# A nanobody against a Pseudomonas type VI secretion protein

The surface this nanobody covers on its target, a type VI secretion protein from Pseudomonas, is mostly loop, with a stretch of helix alongside. It presents aliphatic side chains interspersed with amides and acids. Every structure and outcome here is computed, and none rests on a binding measurement.

Target sequence: MNRMSAWLLSLTAVCSAAQATSAVDAARQSLKNYGLAHCLAERFTEPSAMRQDVGHALGMYGVLGAGRYDVQQNEDTLEILHNPYTATTDYVAQAYEQASGSSKYSRDKVVLHACLEVYNSRAFDEFIQTQDRYIRPDG

Starting nanobody, numbered sequentially rather than by an antibody scheme: QVQLVESGGGLVQAGDSLRLSCAASGRTSSLYSEGWFRQAPGKERERVASIKLRSGKTDYADSVKGRFTISRDNAKRTLYLQMNTLKPEDTAVYYCAAPTYRGVLYWGQGTQVTVSS

This is the structural model for those sequences.
């Protein structure tokens, strides 16, 4: 009796902790991917197959798609206090300006490279982690 | 740009009902709460009701609970306020408010509701 209970409790505890960690990892990854898609969408504005695909990715990782974050709103005034999605895209836009080794004149501006430098950066990972408190609890 | 247009206000007697509408043009977000506010002469604007569009969760000022109902038709992008059992103290200009996806809060121009005794 005690041995079955101990095993069930151990399995339940391990499973619950693994699910919680996986949910946080999935939330962070989705927000990072949203940031990357937005970085590309801002820079590939002309009609193309790539522009269409990036636009679909934006929807997929966004708040109506796979998004995992709550927007903080004052319920008495309806003012927005914090939006993790706009905070992330604002961060990425600013970091993009810093990260790209921009060509002065007509050289290869490699948008994908610059967006990926931000995406792969430790600073971006640290920024994403600052958004953990806004992950939906029901996820 | 987002534009909000309220309609349905008017002069009514105590005990009557009214239904206010707020039609939105432009892009708003389905993830944020939208709401109705009112302002009586000489008073501060106050929230009457709100609805979180994603969940349908509603919240009401104590003075209107049980009498007023907020709802939204997402296909028409129209916010409603059903006002039952109106009282003279409900007299005010009624405003709808909705945020954009960037979080900028837009207001309608208001519709007058006057409740006579």
């Amino acid at each position: 009796m005690n041995r079955m209970s101990a095993w069930l409790l151990s399995l339940t505890a391990v499973c619950s902790a693994a699910q919680a960690t996986s949910a946080v990892d999935a939330a962070r990854q989705s927000l990072k991917n949203y940031g990357l898609a937005h970085c590309l969408a801002e820079r590939f504005t002309e009609p193309s197959a790539m522009r269409q695909d990036v636009g679909h990715a934006l929807g997929m990782y966004g708040v109506l798609g796979a998004g995992r974050y709550d927007v903080q709103q004052n319920e008495d005034t309806l003012e927005i206090l914090h939006n993790p999605y706009t905070a992330t895209t604002d961060y990425v836009a600013q970091a993009y300006e810093q990260a790209s080794g921009s060509s002065k004149y007509s050289r290869d501006k490699v948008v994908l490279h610059a967006c990926l430098e931000v995406y792969n950066s430790r600073a971006f990972d640290e920024f994403i982690q600052t958004q953990d408190r806004y992950i939906r609890p029901d996820g | 740009q987002v534009q909000l247009v309220e309609s349905g206000g008017g002069l009514v007697q105590a005990g009557d009902s009214l239904r206010l509408s707020c039609a939105a043009s432009g892009r708003t977000s389905s993830l944020y709460s939208e709401g109705w506010f009112r302002q009586a002469p000489g008073k501060e604007r106050e929230r009457v009701a709100s609805i979180k569009l994603r969940s349908g969760k509603t919240d009401y000022a104590d003075s209107v609970k049980g009498r007023f109902t907020i709802s939204r038709d997402n296909a028409k992008r129209t916010l409603y306020l059903q006002m039952n059992t109106l009282k003279p103290e409900d007299t005010a200009v009624y405003y709808c408010a909705a945020p954009t996806y960037r979080g900028v809060l837009y207001w309608g121009q208001g519709t007058q509701v006057t409740v006579s005794s």

In CDR1, Leu31 rests on target Val63, Tyr32 lies against target Val71 and Ile80 while hydrogen bonding to Asn83, and Ser33 hydrogen bonds to target Gln73 and Glu75. Framework Phe37 covers target Thr77 and Leu78, and framework Arg47 pairs with target Asp76. CDR2 places Arg54 near the like charge of target Arg136. From CDR3, Pro99 meets target Ile80, Leu105 meets target Leu78, and Arg102 forms a salt bridge with target Asp90.

## Step 1

With leucine 105 changed to phenylalanine, the nanobody is predicted to bind far more weakly than the start. The CDR3 leucine sits against target Leu78, whereas the variant cannot be placed reliably. The rigid ring may fit this spot poorly, and the starting design remains the running best.

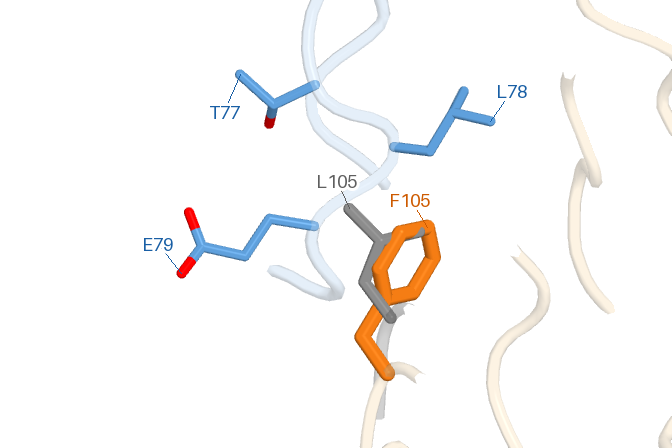
Leucine 105 to phenylalanine, with the old side chain gray, the new one orange, and target Thr77, Leu78 and Glu79 blue. The close-ups each come from a single predicted structure, whose polar contacts are dashed; only those that persist from model to model count as bonds in the text.

## Step 2

Aspartate 59 to histidine and tyrosine 101 to phenylalanine together give a design predicted to bind more tightly, and both enter the running best. In CDR2, Asp59 has no lasting contact, but His59 lies against target Glu75. In CDR3, Tyr101 only grazes target Asn83 and Thr86, while Phe101 settles onto Thr86.

Nanobody Ser50 gains a hydrogen bond to target Glu75 and Leu31 reaches target Val71, though Ser33 loses its side-chain bond to target Gln73. Removing an acid near a glutamate could help, as could shedding the ring's hydroxyl, but neither edit can be credited alone.

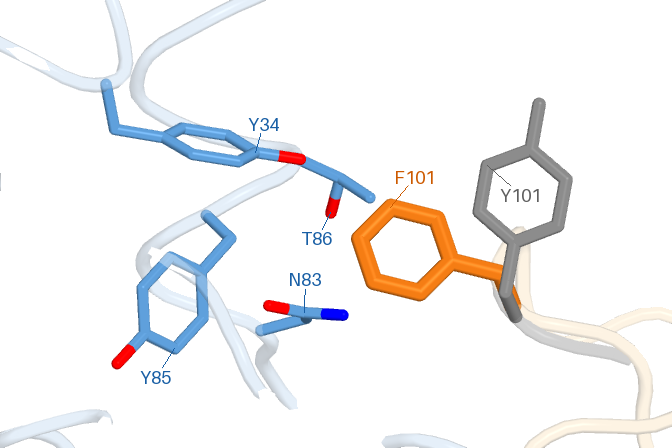
Tyrosine 101 to phenylalanine beside target Tyr34, Asn83, Tyr85 and Thr86.

## Step 3

Leucine 105 to phenylalanine, now made on the new running best, is again predicted to bind far more weakly. This time the ring does contact target Leu78, as the leucine does. Nanobody Ser33 and Ser50 lose their hydrogen bonds to target Glu75, while His59 gains one and Ser50 meets target Leu78. The extra bulk may disturb this polar network, so the leucine stays.

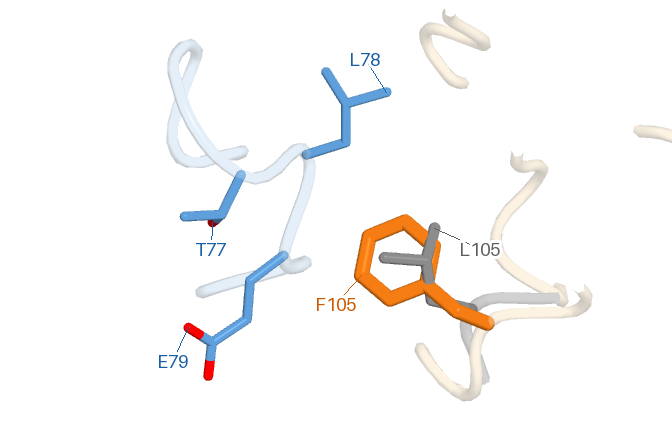
Leucine 105 to phenylalanine, shown with target Thr77, Leu78 and Glu79.

## Step 4

Changing glycine 103 to aspartate in CDR3 yields a variant predicted to bind more weakly. Glycine merely brushes target Ile80, whereas aspartate lies against Ile80 and Asn83 and hydrogen bonds to Asn83 and Thr86. However, nanobody Ser33 and Ser50 both let go of target Glu75. The local gains seem to cost more elsewhere, and the edit is dropped.

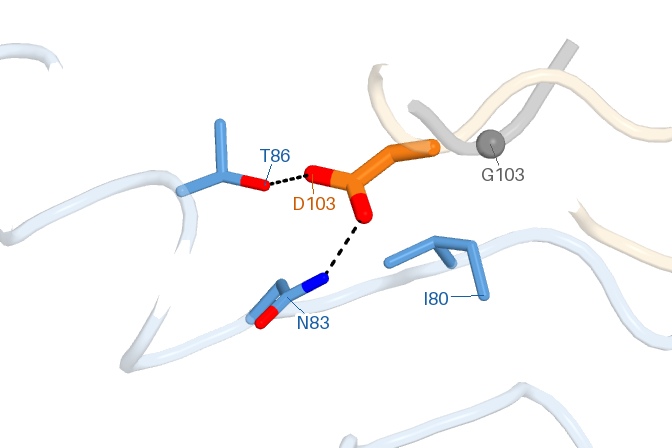
Glycine 103 to aspartate among target Ile80, Asn83 and Thr86.

## Step 5

Leucine 31 to asparagine comes with tyrosine 32 to methionine, and this CDR1 variant is predicted to bind more weakly. Asn31 keeps target Val63 and hydrogen bonds to the backbone of target Tyr69, but gives up Val71. Met32 retains target Val71 and Ile80 without the tyrosine's contact with Gln73 or its hydrogen bond to Asn83. Either edit could be responsible, and neither is kept.

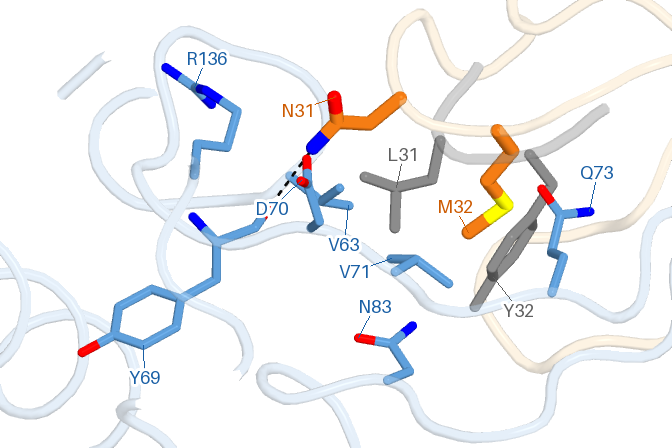
Leucine 31 to asparagine and tyrosine 32 to methionine near target Val63, Tyr69, Val71, Gln73 and Asn83.

## Step 6

When phenylalanine 101 goes to aspartate, the design is predicted to bind more weakly. The ring rests on target Thr86, while the short carboxylate scarcely reaches Asn83 or Thr86. This part of the helix probably prefers a broad nonpolar partner, and phenylalanine remains.

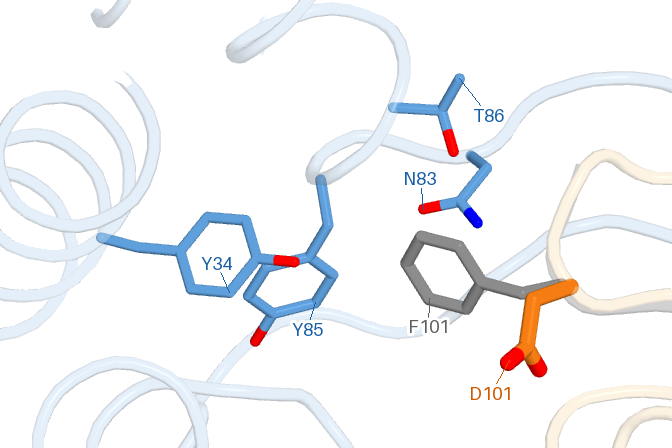
Phenylalanine 101 to aspartate, with target Tyr34, Asn83, Tyr85 and Thr86.

## Step 7

The nanobody carrying glycine 103 to lysine is predicted to bind far more weakly. Like glycine, lysine only skims target Ile80, and nanobody Leu31 slips off target Val71. These small contact changes do not explain so large an effect. The running best keeps its glycine.

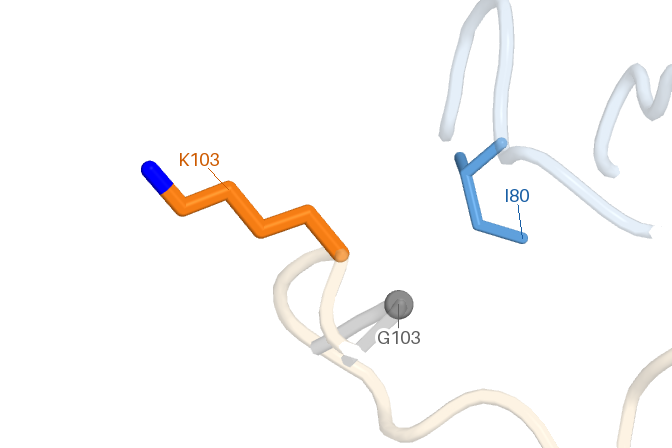
Glycine 103 to lysine next to target Ile80.

## Step 8

Tyrosine 32 to histidine, combined with arginine 102 to leucine, is predicted to bind far more weakly and is set aside. In the running best, Tyr32 spans target Val71, Gln73 and Ile80 and bonds to Asn83, while Arg102 lies on target Thr86 and pairs with Asp90. The variant has no trustworthy pose. Histidine has less reach and leucine cannot form a salt bridge, but their shares in the loss are unknown.

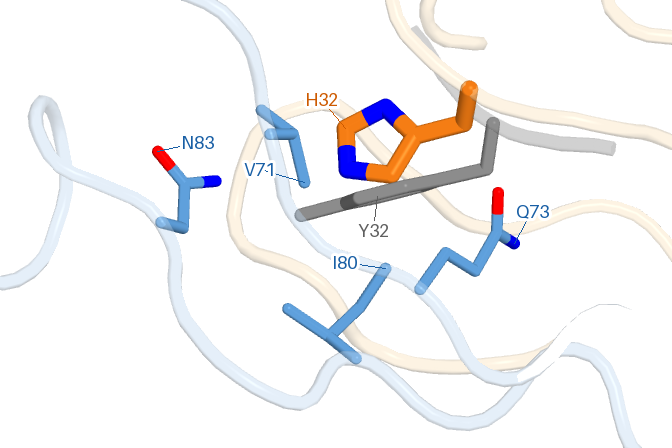
Tyrosine 32 to histidine, with target Val71, Gln73, Ile80 and Asn83.

## Step 9

With glycine 103 to methionine, the design is predicted to bind far more weakly. Glycine's light touch on target Ile80 gives way to a complex too uncertain to interpret. Methionine is uncharged, so charge alone is unlikely to explain this position's intolerance, and glycine stays.

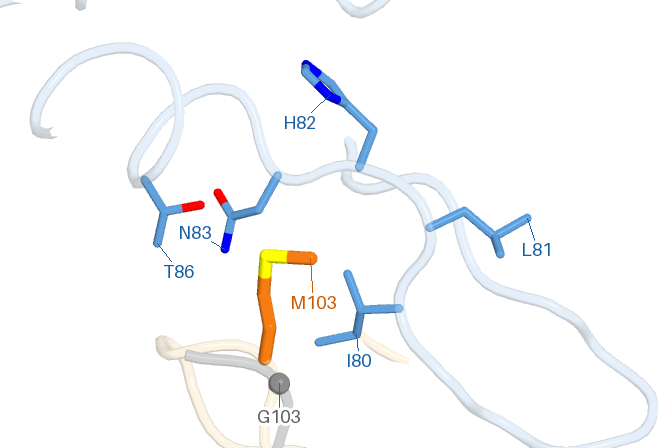
Glycine 103 to methionine near target Ile80, Leu81, His82, Asn83 and Thr86.

## Step 10

Leucine 31 to asparagine, this time alone, is predicted to bind more weakly. Asparagine still touches target Val63 and adds a hydrogen bond to its backbone, and nanobody Ser33 regains its bond to target Gln73, but the leucine's contact with target Val71 disappears. The valines appear to favor a hydrophobic neighbor, so leucine is retained. This edit could account for at least part of the loss in step 5.

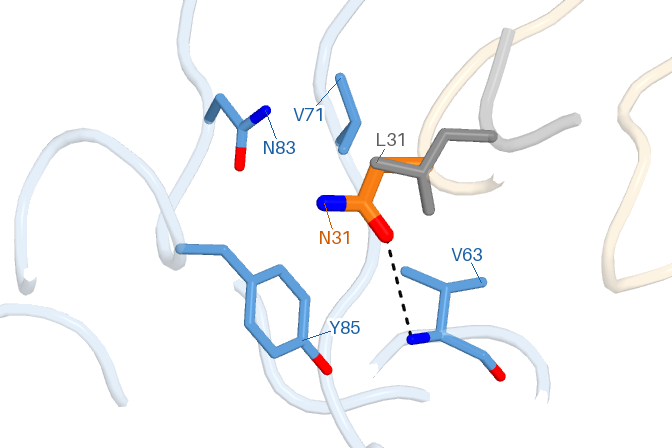
Leucine 31 to asparagine beside target Val63, Val71, Asn83 and Tyr85.

## Step 11

Taking glycine 103 to isoleucine produces a nanobody predicted to bind far more weakly, leaving the running best unchanged. No dependable pose emerges to compare with glycine's glancing contact on target Ile80. Since acidic, basic and hydrophobic replacements all lose, CDR3 probably needs glycine's small size or backbone freedom here.

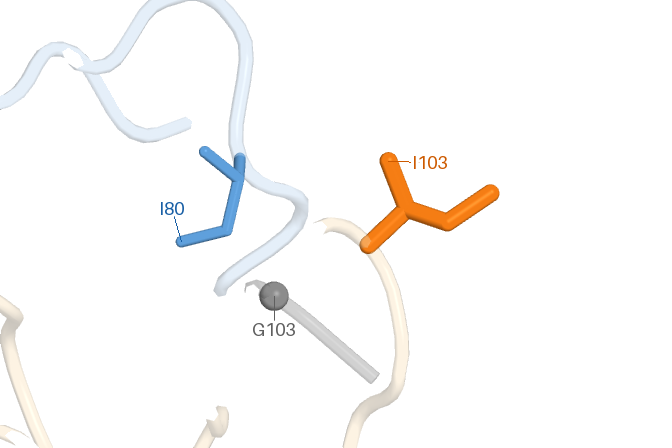
Glycine 103 to isoleucine, shown with target Ile80.

## Step 12

After arginine 102 is changed to aspartate, the design is predicted to bind more weakly. Arginine lies along target Thr86 and bridges to Asp90, whereas aspartate holds no consistent contact. It is shorter and carries the same charge as the target acid, either of which could explain the loss. Arginine stays.

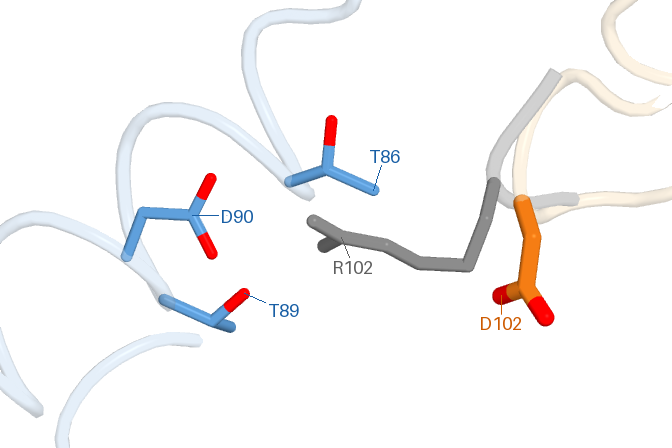
Arginine 102 to aspartate opposite target Thr86, Thr89 and Asp90.

## Step 13

Glycine 35 to glutamine and leucine 105 to methionine, made together, give a variant predicted to bind far more weakly. Both original residues border target Leu78, the CDR1 glycine marginally and the leucine closely. Crowding there is plausible, but the variant's placement is unreliable and the edits cannot be separated. Neither goes forward.

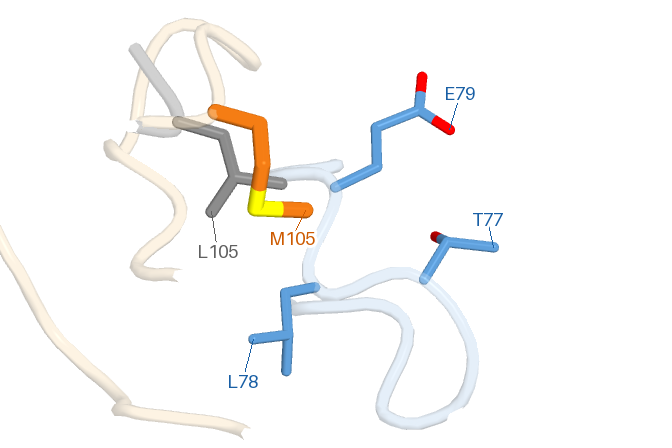
Leucine 105 to methionine, with the variant laid onto the earlier design's pose beside target Thr77, Leu78 and Glu79.

## Step 14

Serine 50 to arginine, in CDR2, is predicted to bind about as tightly as the running best. Serine's hydrogen bond to target Glu75 becomes a salt bridge, and the long side chain lies against Glu75 and Leu78. Meanwhile nanobody His59 loses its packing against that glutamate. One interaction seems simply to replace another, and the edit is not adopted.

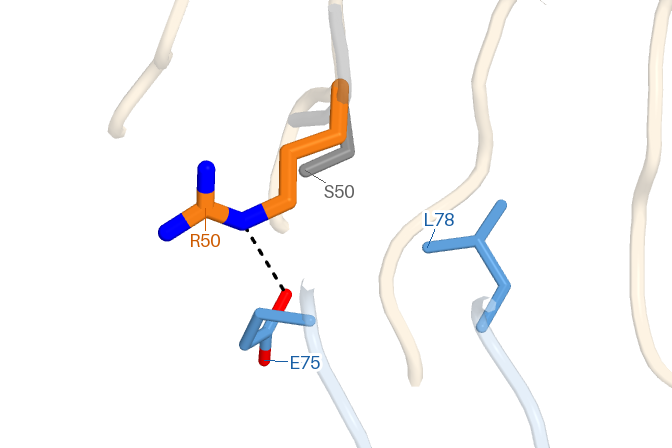
Serine 50 to arginine, with target Glu75 and Leu78.

## Step 15

With arginine 102 to histidine, the nanobody is predicted to bind more weakly. Histidine hardly reaches target Thr86, and the salt bridge to Asp90 is gone. A mostly neutral residue loses just as aspartate does, which suggests that arginine's length and positive charge are useful in themselves. The running best stands.

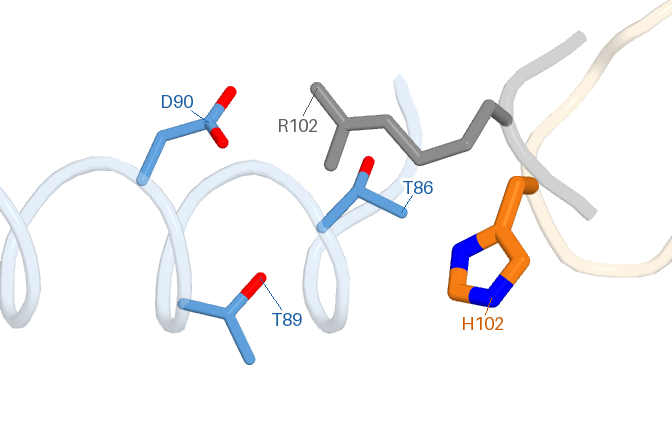
Arginine 102 to histidine near target Thr86, Thr89 and Asp90.

## Step 16

Pairing glycine 35 to valine with phenylalanine 101 to serine gives a design predicted to bind far more weakly, so both are discarded. The variant finds no convincing pose. Valine may crowd target Leu78, which the glycine just grazes, and serine may forfeit the ring's contact with target Thr86, but neither effect is isolated.

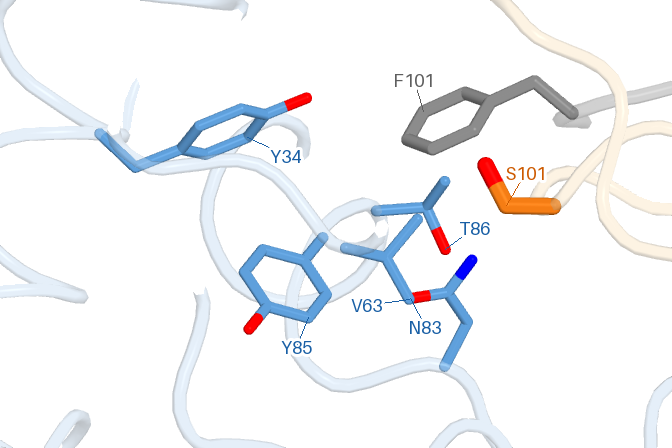
Phenylalanine 101 to serine among target Tyr34, Val63, Asn83, Tyr85 and Thr86.

## Step 17

Serine 33 to isoleucine together with proline 99 to tyrosine is predicted to bind far more weakly, and neither is kept. Ser33 hydrogen bonds to target Glu75 and, through its backbone, to Gln73, while Pro99 rests on target Ile80. The variant's contacts are too uncertain to read. A lost hydroxyl or added bulk at either site could be responsible.

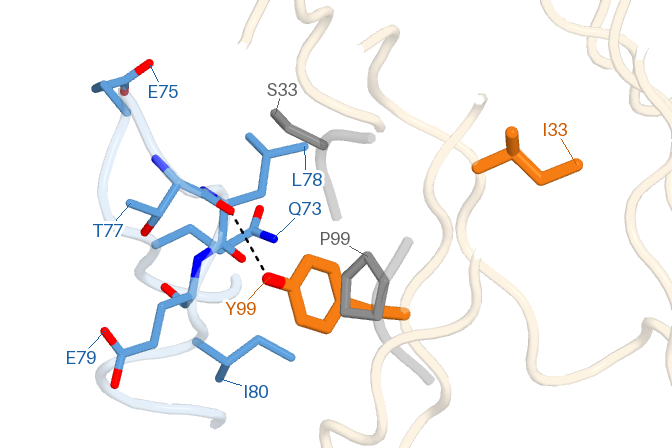
Serine 33 to isoleucine and proline 99 to tyrosine near target Gln73, Glu75, Leu78 and Ile80.

## Step 18

With proline 99 changed to valine, the nanobody is predicted to bind more tightly and becomes the running best. Proline contacts target Ile80, whereas valine lies against target Leu78. Nanobody Lys52 gains a salt bridge with target Glu75, Arg54 meets target Leu64, and Ser33 recovers its hydrogen bond to target Gln73.

In exchange, nanobody Leu31 leaves target Val63 and Val71, and Tyr32 loses its bond to target Asn83. Removing proline's backbone constraint while keeping a compact hydrophobic side chain may let the whole interface reseat.

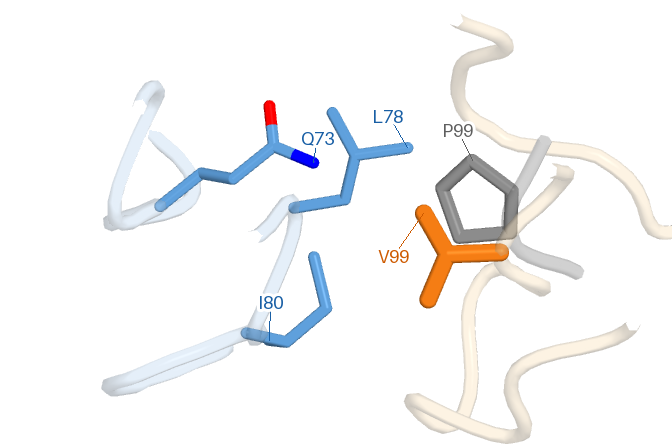
Proline 99 to valine beside target Gln73, Leu78 and Ile80.

## The final design

The best design overall carries aspartate 59 to histidine, tyrosine 101 to phenylalanine and proline 99 to valine. It is predicted to bind far more tightly than the start, with moderate confidence in the modelled interface.

Final sequence: QVQLVESGGGLVQAGDSLRLSCAASGRTSSLYSEGWFRQAPGKERERVASIKLRSGKTHYADSVKGRFTISRDNAKRTLYLQMNTLKPEDTAVYYCAAVTFRGVLYWGQGTQVTVSS

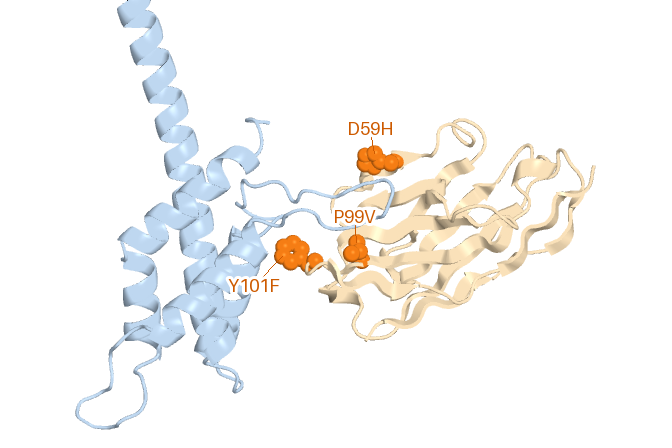
The whole final complex, with the target pale blue, the nanobody pale orange, and side chains that differ from the start as orange spheres.

## What this target wants

The predictions favor nonpolar cover for the target's loop, with nanobody Phe37, Val99 and Leu105 around target Leu78, and nanobody Tyr32 across target Val71, Gln73 and Ile80. The loop's polar groups take complementary partners: Lys52 and His59 for target Glu75, Arg47 for target Asp76, and Ser33 for target Gln73. Toward the helix, they favor an aromatic ring at nanobody position 101, which ends up against target Val63, Asn83, Tyr85 and Thr86, and a long cation at position 102 to reach target Asp90.

On the nanobody, the predictions argue against replacing Gly103, putting phenylalanine at 105, or placing an acid at 101 or 102. Leucine beats asparagine at 31, although its contacts are absent from the final model. Larger residues at 33 and 35 are suspect, but appear only in paired edits. An added hydrogen bond or salt bridge is not enough to tighten predicted binding, and has to be weighed against the contacts it displaces.